Mutating a minibinder against a Burkholderiales cellulose synthase

The target is cellulose synthase from Burkholderiales, possibly a single domain of it.

Target sequence: MESIIQILKLNDLKSGVSRKTGNPYEMQDAECLLLKEDGSIDQVGVLQVPKSLRDKALPGVYTGSFALHSNFASRRIEAVLTDLTPVPPGTYGTPKAPNPAKQA

Starting minibinder: SLRSKSAREARRFLRRFLRAAGYNPKDFDLDGISDQTIRNIPIAFGIAAEDEKLWNIVIRTYLRSPKKYIRKLIRVIGKHMKLFKRFLREFANQ

Computed backbone of the complex, before any changes:
């Protein structure tokens, strides 16, 4: 599934060693705007950036791809970011006809 | 923190800001804005508070809204940036 996101900034990488498992860990968040199809703000939040995407997660506008993932510890099904595809410059701010694919 | 504020608290904050900026909050239809949007506004500008480039991005992105009452509010925030940042700082600490 895909969503339009604007990465405002990438927060500092957190790293350490788990006291429970003794294993190293890394995690990194990005402050994001979730955008509607017209480019306006739908939601504001933080998005965990997987290690494989850290080089792609620069400030900018993207189509973000997500997959469902079962969190082992909580057993909750969560959306996880799997890819970032830059949106072409100038995509937002131009007048256009209503998007015929949008129903809701 | 700004993320812990309720929609009621965020509406009250926006009304106080509008009054301090010299406006009548009744002219902004704040009760007509959804709870999610009302809560998001201080959070978004809080992220951008220390970076003028981010501030302008948040302003321009909100101005894409098809809702006139959102754009009206955002224009006032943009015009009174220093006052809004002061109000945000106080709000975050309450």
């Amino acid at each position: 599934m895909e969503s339009i996101i604007q990465i405002l900034k990438l927060n500092d990488l957190k790293s350490g060693v788990s006291r429970k498992t003794g294993n190293p860990y890394e995690m990194q968040d990005a402050e994001c705007l979730l955008l509607k199809e017209d480019g306006s703000i739908d939601q504001v939040g933080v998005l965990q950036v997987p290690k494989s995407l850290r080089d792609k997660a620069l400030p900018g506008v993207y189509t973000g791809s997500f997959a469902l993932h079962s969190n082992f510890a909580s057993r909750r099904i969560e959306a996880v970011l799997t890819d970032l595809t830059p949106v072409p410059p100038g995509t937002y701010g131009t007048p256009k006809a209503p998007n015929p694919a949008k129903q809701a | 923190s700004l993320r812990s504020k309720s929609a009621r608290e965020a509406r009250r904050f926006l009304r106080r800001f509008l009054r301090a900026a010299g406006y009548n909050p009744k002219d902004f239809d704040l009760d007509g804005i959804s709870d999610q949007t009302i809560r998001n506004i201080p959070i978004a500008f809080g992220i951008a508070a220390e970076d003028e480039k981010l501030w302008n991005i948040v302003i321009r992105t909100y101005l894409r809204s098809p809702k006139k009452y959102i754009r009206k509010l955002i224009r006032v925030i943009g015009k009174h940036m220093k006052l809004f940042k002061r109000f945000l700082r106080e709000f975050a600490n309450q």

All structures and changes in binding described here are computed by a model that scores predicted interfaces, and none is measured.

1. The first design combines L54I and V58L in binder helix 3. L54 rests against target L8 and K9, while V58 only grazes L8. Predicted binding is far weaker, and the model finds no reliable pose. Both mutations keep hydrophobic character, so side-chain shape may matter here. The starting design remains the reference.

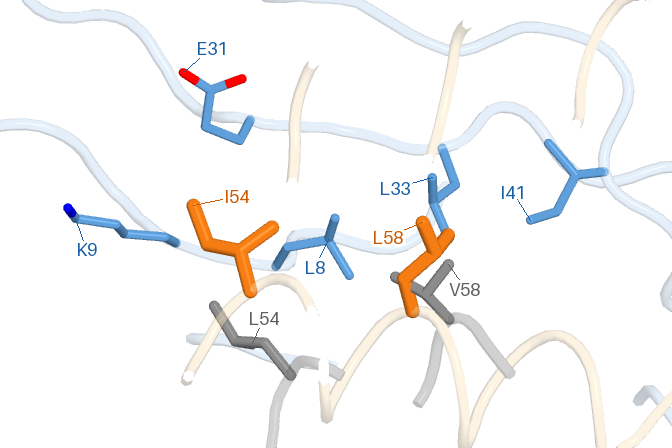
L54I and V58L near target L8, K9 and E31, with old side chains gray, new ones orange and target residues blue. Here and below, any dashes link polar atoms that lie close in one sampled model; some don't hold up in repeat predictions, and the text doesn't count them.

2. R3A replaces a binder loop residue that forms a salt bridge with target E31, and Y62L replaces a helix 3 ring lying against target I41. The design ranks far worse, with no dependable placement. Losing either the charge pair or the aromatic surface could be responsible.

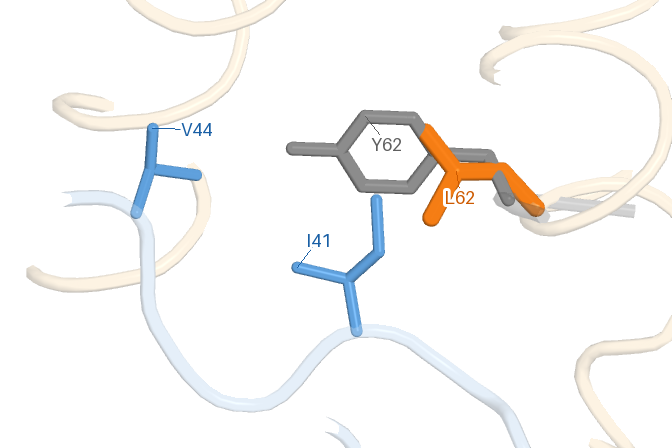
Y62L, overlaid on the reference pose, beside target I41 and V44.

3. R3T is joined by N40L, in helix 2, and I57H, in helix 3. R3 pairs with target E31, N40 contacts target V44, and I57 brushes target Q6 and L8. Predicted affinity is much lower, and the complex is uncertain. Threonine cannot keep the salt bridge, but the three effects cannot be separated.

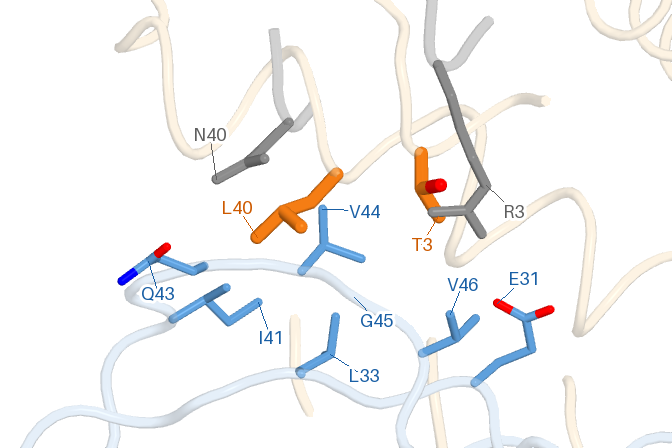
N40L and R3T near target E31, Q43 and V44.

4. I43L alters a helix 2 contact with target V44, while I57T shortens the residue skimming target Q6 and L8. The predicted effect is strongly negative, leaving no credible pose. Leucine's different branching may fit V44 poorly, although the threonine could also contribute.

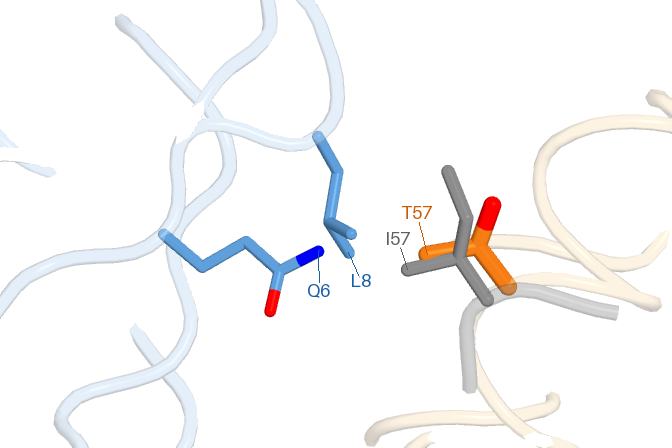
I57T beside target Q6 and L8.

5. This design carries I43Y, I47A and R64K. I43 meets target V44, and I47 covers target L8 and E31. R64 hydrogen-bonds to the backbone of target G39 and lies along G39, S40 and Y92. The variant is far inferior by the score and cannot be placed reliably. Added bulk, lost hydrophobic surface and the missing guanidinium group are all plausible causes.

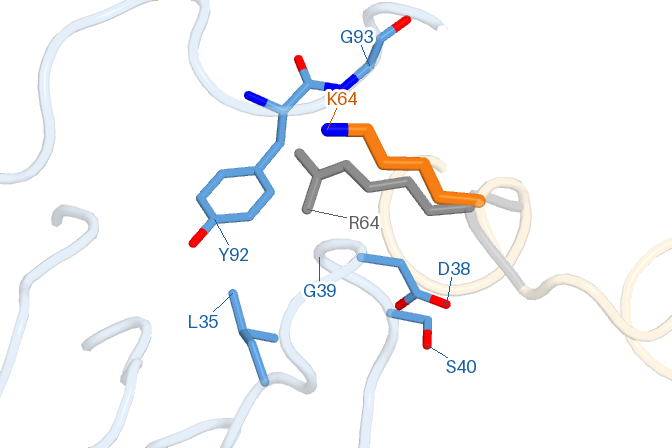
R64K, overlaid on the reference pose, near target G39, S40 and Y92.

6. I57T is now paired with Y62F. I57 lightly touches target Q6 and L8, and Y62 sits against target I41. The design ranks better and becomes the reference, carrying both mutations forward. T57 and F62 keep the same partners, while binder A44 loses contact with target V44, so the contacts do not explain the gain. The tyrosine hydroxyl appears dispensable, and tolerance of T57 casts suspicion on I43L in design 4.

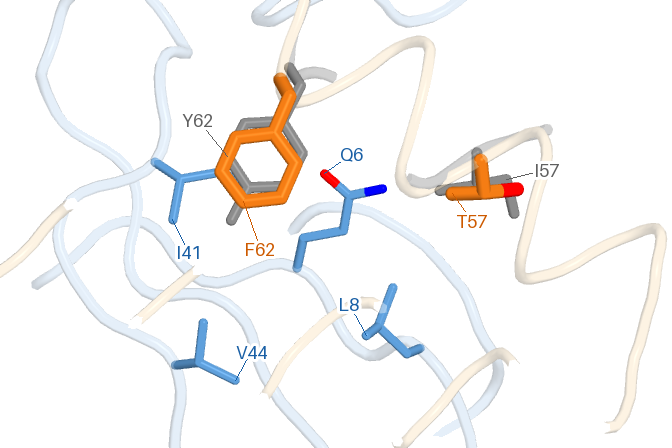
Y62F and I57T with target Q6, L8, I41 and V44.

7. T61N and F62Y change adjacent helix 3 residues. T61 nestles against target L33 and I41, and F62 also meets I41. Predicted binding is much weaker, with no trustworthy pose. Since the starting design accommodates Y62, asparagine is the likelier cause: its short, polar side chain offers little to these hydrophobic residues.

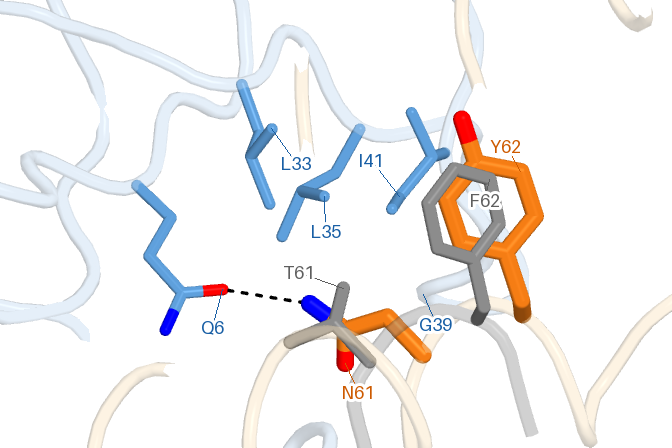
T61N and F62Y near target L33, L35 and I41.

8. R3M, N40L and P66A are made together. R3 pairs with target E31, and N40 now hydrogen-bonds to the backbone of target D42 while touching V44. P66, in a loop, grazes target D38, S40 and A104. The design ranks far worse, and its placement is unresolved. Methionine and leucine can form neither of the original polar interactions, which may account for this.

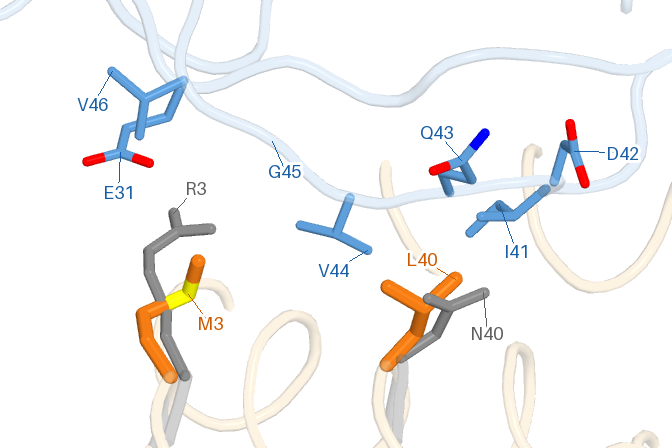
N40L and R3M, overlaid on the reference pose, near target E31, D42 and V44.

9. L54A, T57N and F62L all lie in helix 3. L54 contacts target L8 and K9, T57 brushes target Q6 and L8, and F62 meets target I41. Predicted affinity is far lower, and no convincing complex emerges. Shrinking two hydrophobic contacts at once probably leaves the helix with too little grip.

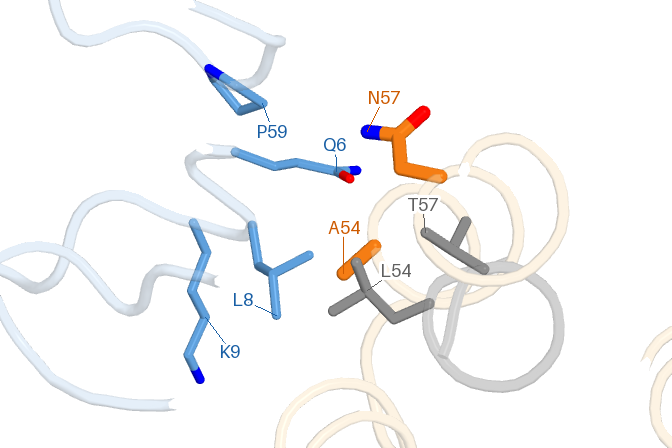
L54A and T57N near target Q6, L8 and K9.

10. R3Y and F62H replace the binder's partners for target E31 and I41, respectively. By the score the design is greatly inferior, and its pose is unreliable. Histidine's smaller, more polar ring may suit I41 poorly, but the charge pair is removed at the same time.

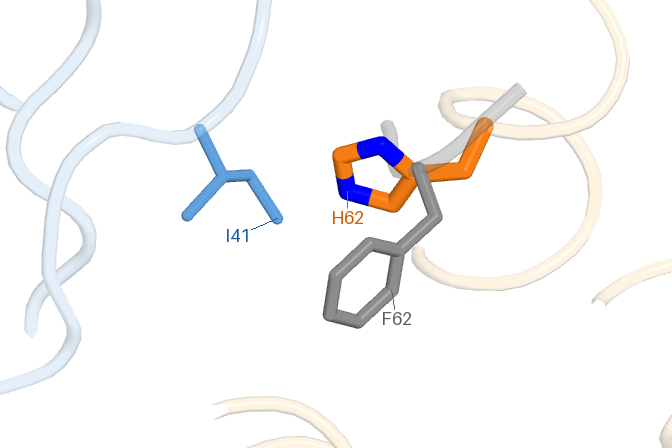
F62H, overlaid on the reference pose, beside target I41.

11. N40D is combined with F62Y. N40 bonds to the backbone of target D42 and touches V44, while F62 rests on target I41. Predicted binding is stronger, and this design becomes the reference. D40 contacts target Q43 and V44 and hydrogen-bonds to the V44 backbone, while Y62 stays on I41. Binder A44 regains target V44 and R64 gains contact with target S40, whereas binder I43 leaves V44 and L54 leaves target K9. Aspartate may be a good acceptor for a backbone NH on this strand, though its effect is not isolated.

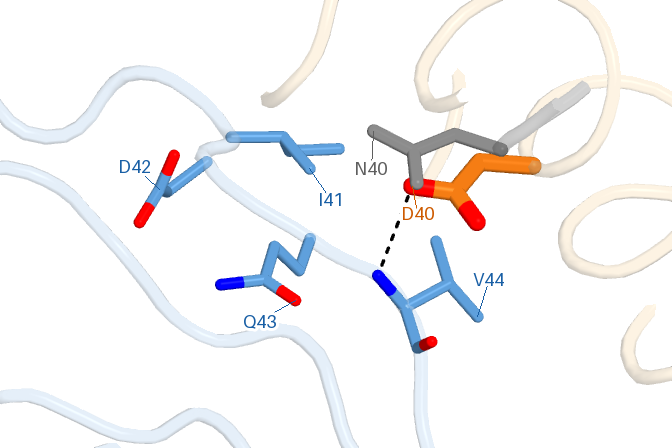
N40D beside target D42, Q43 and V44.

12. R3Y returns, this time with R60N. R3 forms the salt bridge to target E31, while R60 in helix 3 has no persistent target contact. The design ranks worse. Y3 hydrogen-bonds to E31, N60 likewise has no lasting partner, and binder A44 loses target V44. A neutral hydrogen bond may be an incomplete substitute for the charge pair, although R60N could act indirectly.

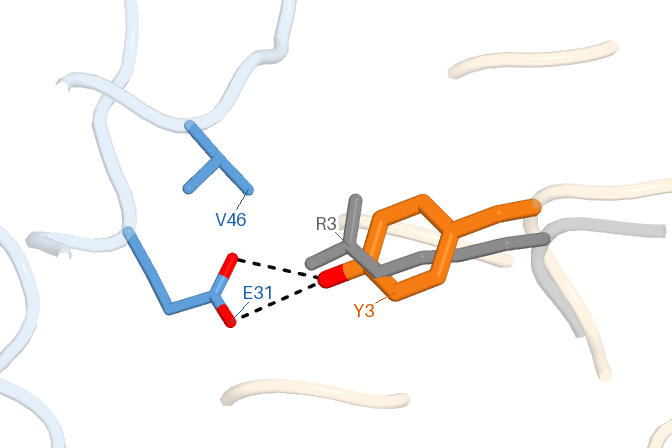
R3Y beside target E31 and V46.

13. D40Y is tested with the loop mutation S65H. D40 contacts target Q43 and bonds to the V44 backbone, whereas S65 only skims target S40. The predicted effect is sharply negative, and the pose is uncertain. A bulky ring probably cannot reproduce aspartate's close approach to the strand.

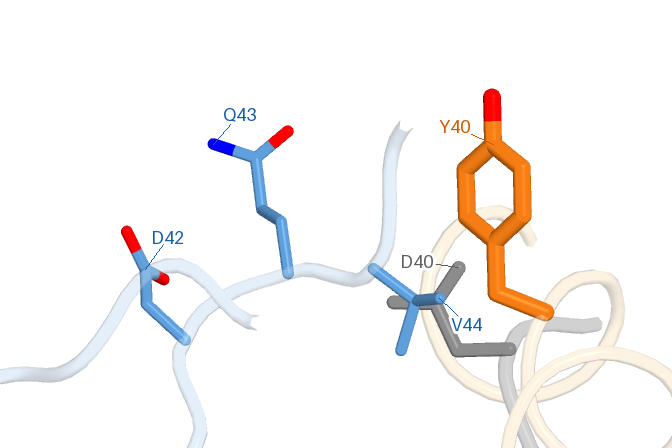
D40Y, overlaid on the reference pose, near target D42, Q43 and V44.

14. D40Y is next paired with R3P, changing the residues that bond to target V44 and E31. Predicted affinity is much lower, without a dependable complex. The shared D40Y is a plausible cause here and in design 13, though proline also removes the salt bridge and constrains the loop.

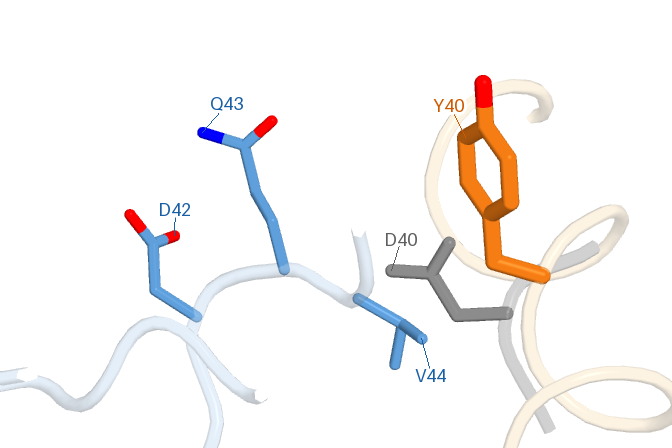
D40Y from this design, overlaid on the reference pose, facing target D42 to V44.

15. Q36K, D40L and A44Q run along helix 2. Q36 contacts and hydrogen-bonds to target Q43, D40 engages target Q43 and V44, and A44 touches V44. The design ranks far worse and has no reliable placement. Leucine cannot accept the backbone hydrogen bond, and glutamine may crowd the space that alanine fits.

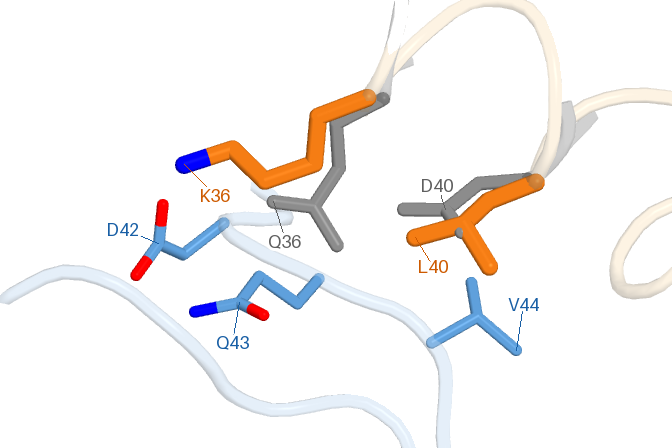
D40L and Q36K, overlaid on the reference pose, near target D42, Q43 and V44.

16. T57I, I59A and T61R alter helix 3. T57 grazes target Q6 and L8, I59 makes no sustained target contact, and T61 lies against target L33 and I41. The design is superior by the score, and all three mutations enter the reference. R61 runs along target L33, L35 and I41 and hydrogen-bonds to Q6 and the backbones of G39 and Y92. Binder R64 gains a bond to the target D38 backbone but loses Y92. I57 remains peripheral and A59 stays off the interface, so R61 is the likeliest contributor. Unlike asparagine, arginine has a long aliphatic stem that can cover the hydrophobic patch while its tip reaches polar groups beyond.

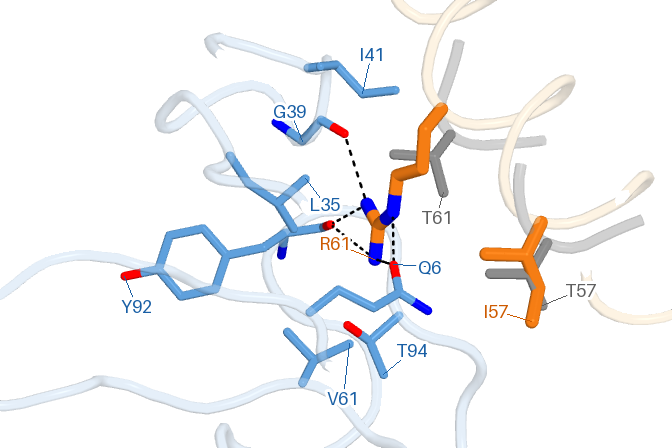
T61R and T57I near target Q6, L35, G39, I41 and Y92.

17. L54K and I57R introduce positive charges where L54 contacts target L8 and I57 brushes target Q6 and L8. Predicted binding is far weaker, with no credible pose. Charged groups may be poorly accommodated beside L8, and nearby target K9 could repel them.

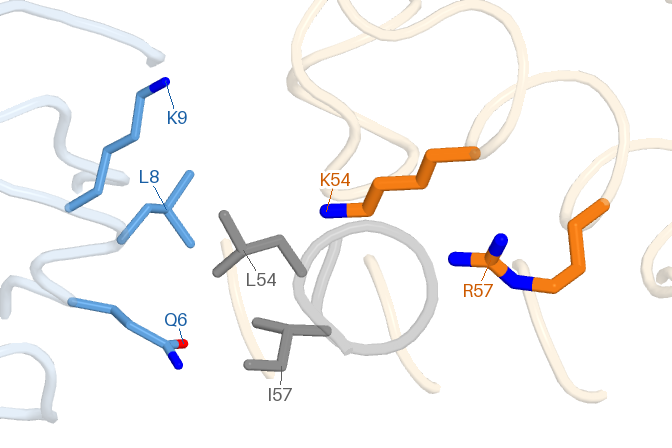
L54K and I57R, overlaid on the reference pose, near target Q6, L8 and K9.

Design 16 is the best overall. It ranks far better than the start, and its interface is predicted with confidence. Because positions 57 and 62 have reverted, it differs from the start only by N40D, I59A and T61R.

Final minibinder: SLRSKSAREARRFLRRFLRAAGYNPKDFDLDGISDQTIRDIPIAFGIAAEDEKLWNIVARRYLRSPKKYIRKLIRVIGKHMKLFKRFLREFANQ

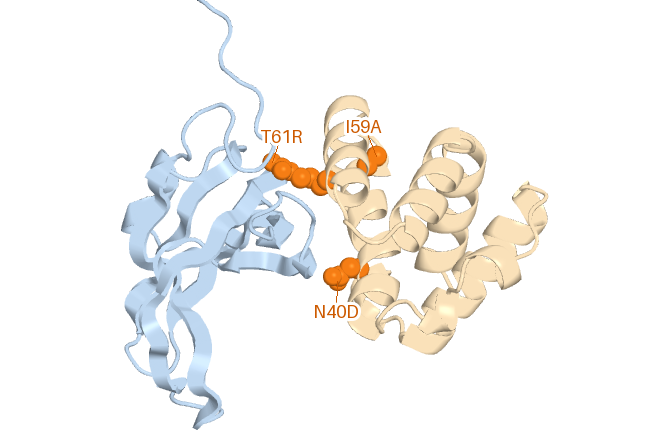
The final complex, with the target pale blue, the binder pale orange and side chains that differ from the start as orange spheres.

For this target, the predictions favor hydrophobic cover of its strands, secured by specific polar bonds. On binder helix 3, they favor leucine at 54 against target L8, and tyrosine or phenylalanine at 62 against target I41. Arginine at 61 spans target L33, L35 and I41 to reach hydrogen-bond partners, and arginine at 64 engages the target's D38 to S40 loop. Position 57 tolerates isoleucine or threonine. On helix 2, a short hydrogen-bonding residue at 40, aspartate in the best design, meets the target backbone around V44. Binder Q36, A44 and I47 complete that face against target Q43, V44 and the K9/E31 pair, respectively, while binder R3 supplies the salt bridge to E31.

The predictions argue against leucine or tyrosine at binder position 40, leucine or histidine at 62, asparagine at 61, positive charges beside target L8, and replacement of R3, I43 or L54. Since every design changes several residues, these cautions are inferences from combinations of mutations.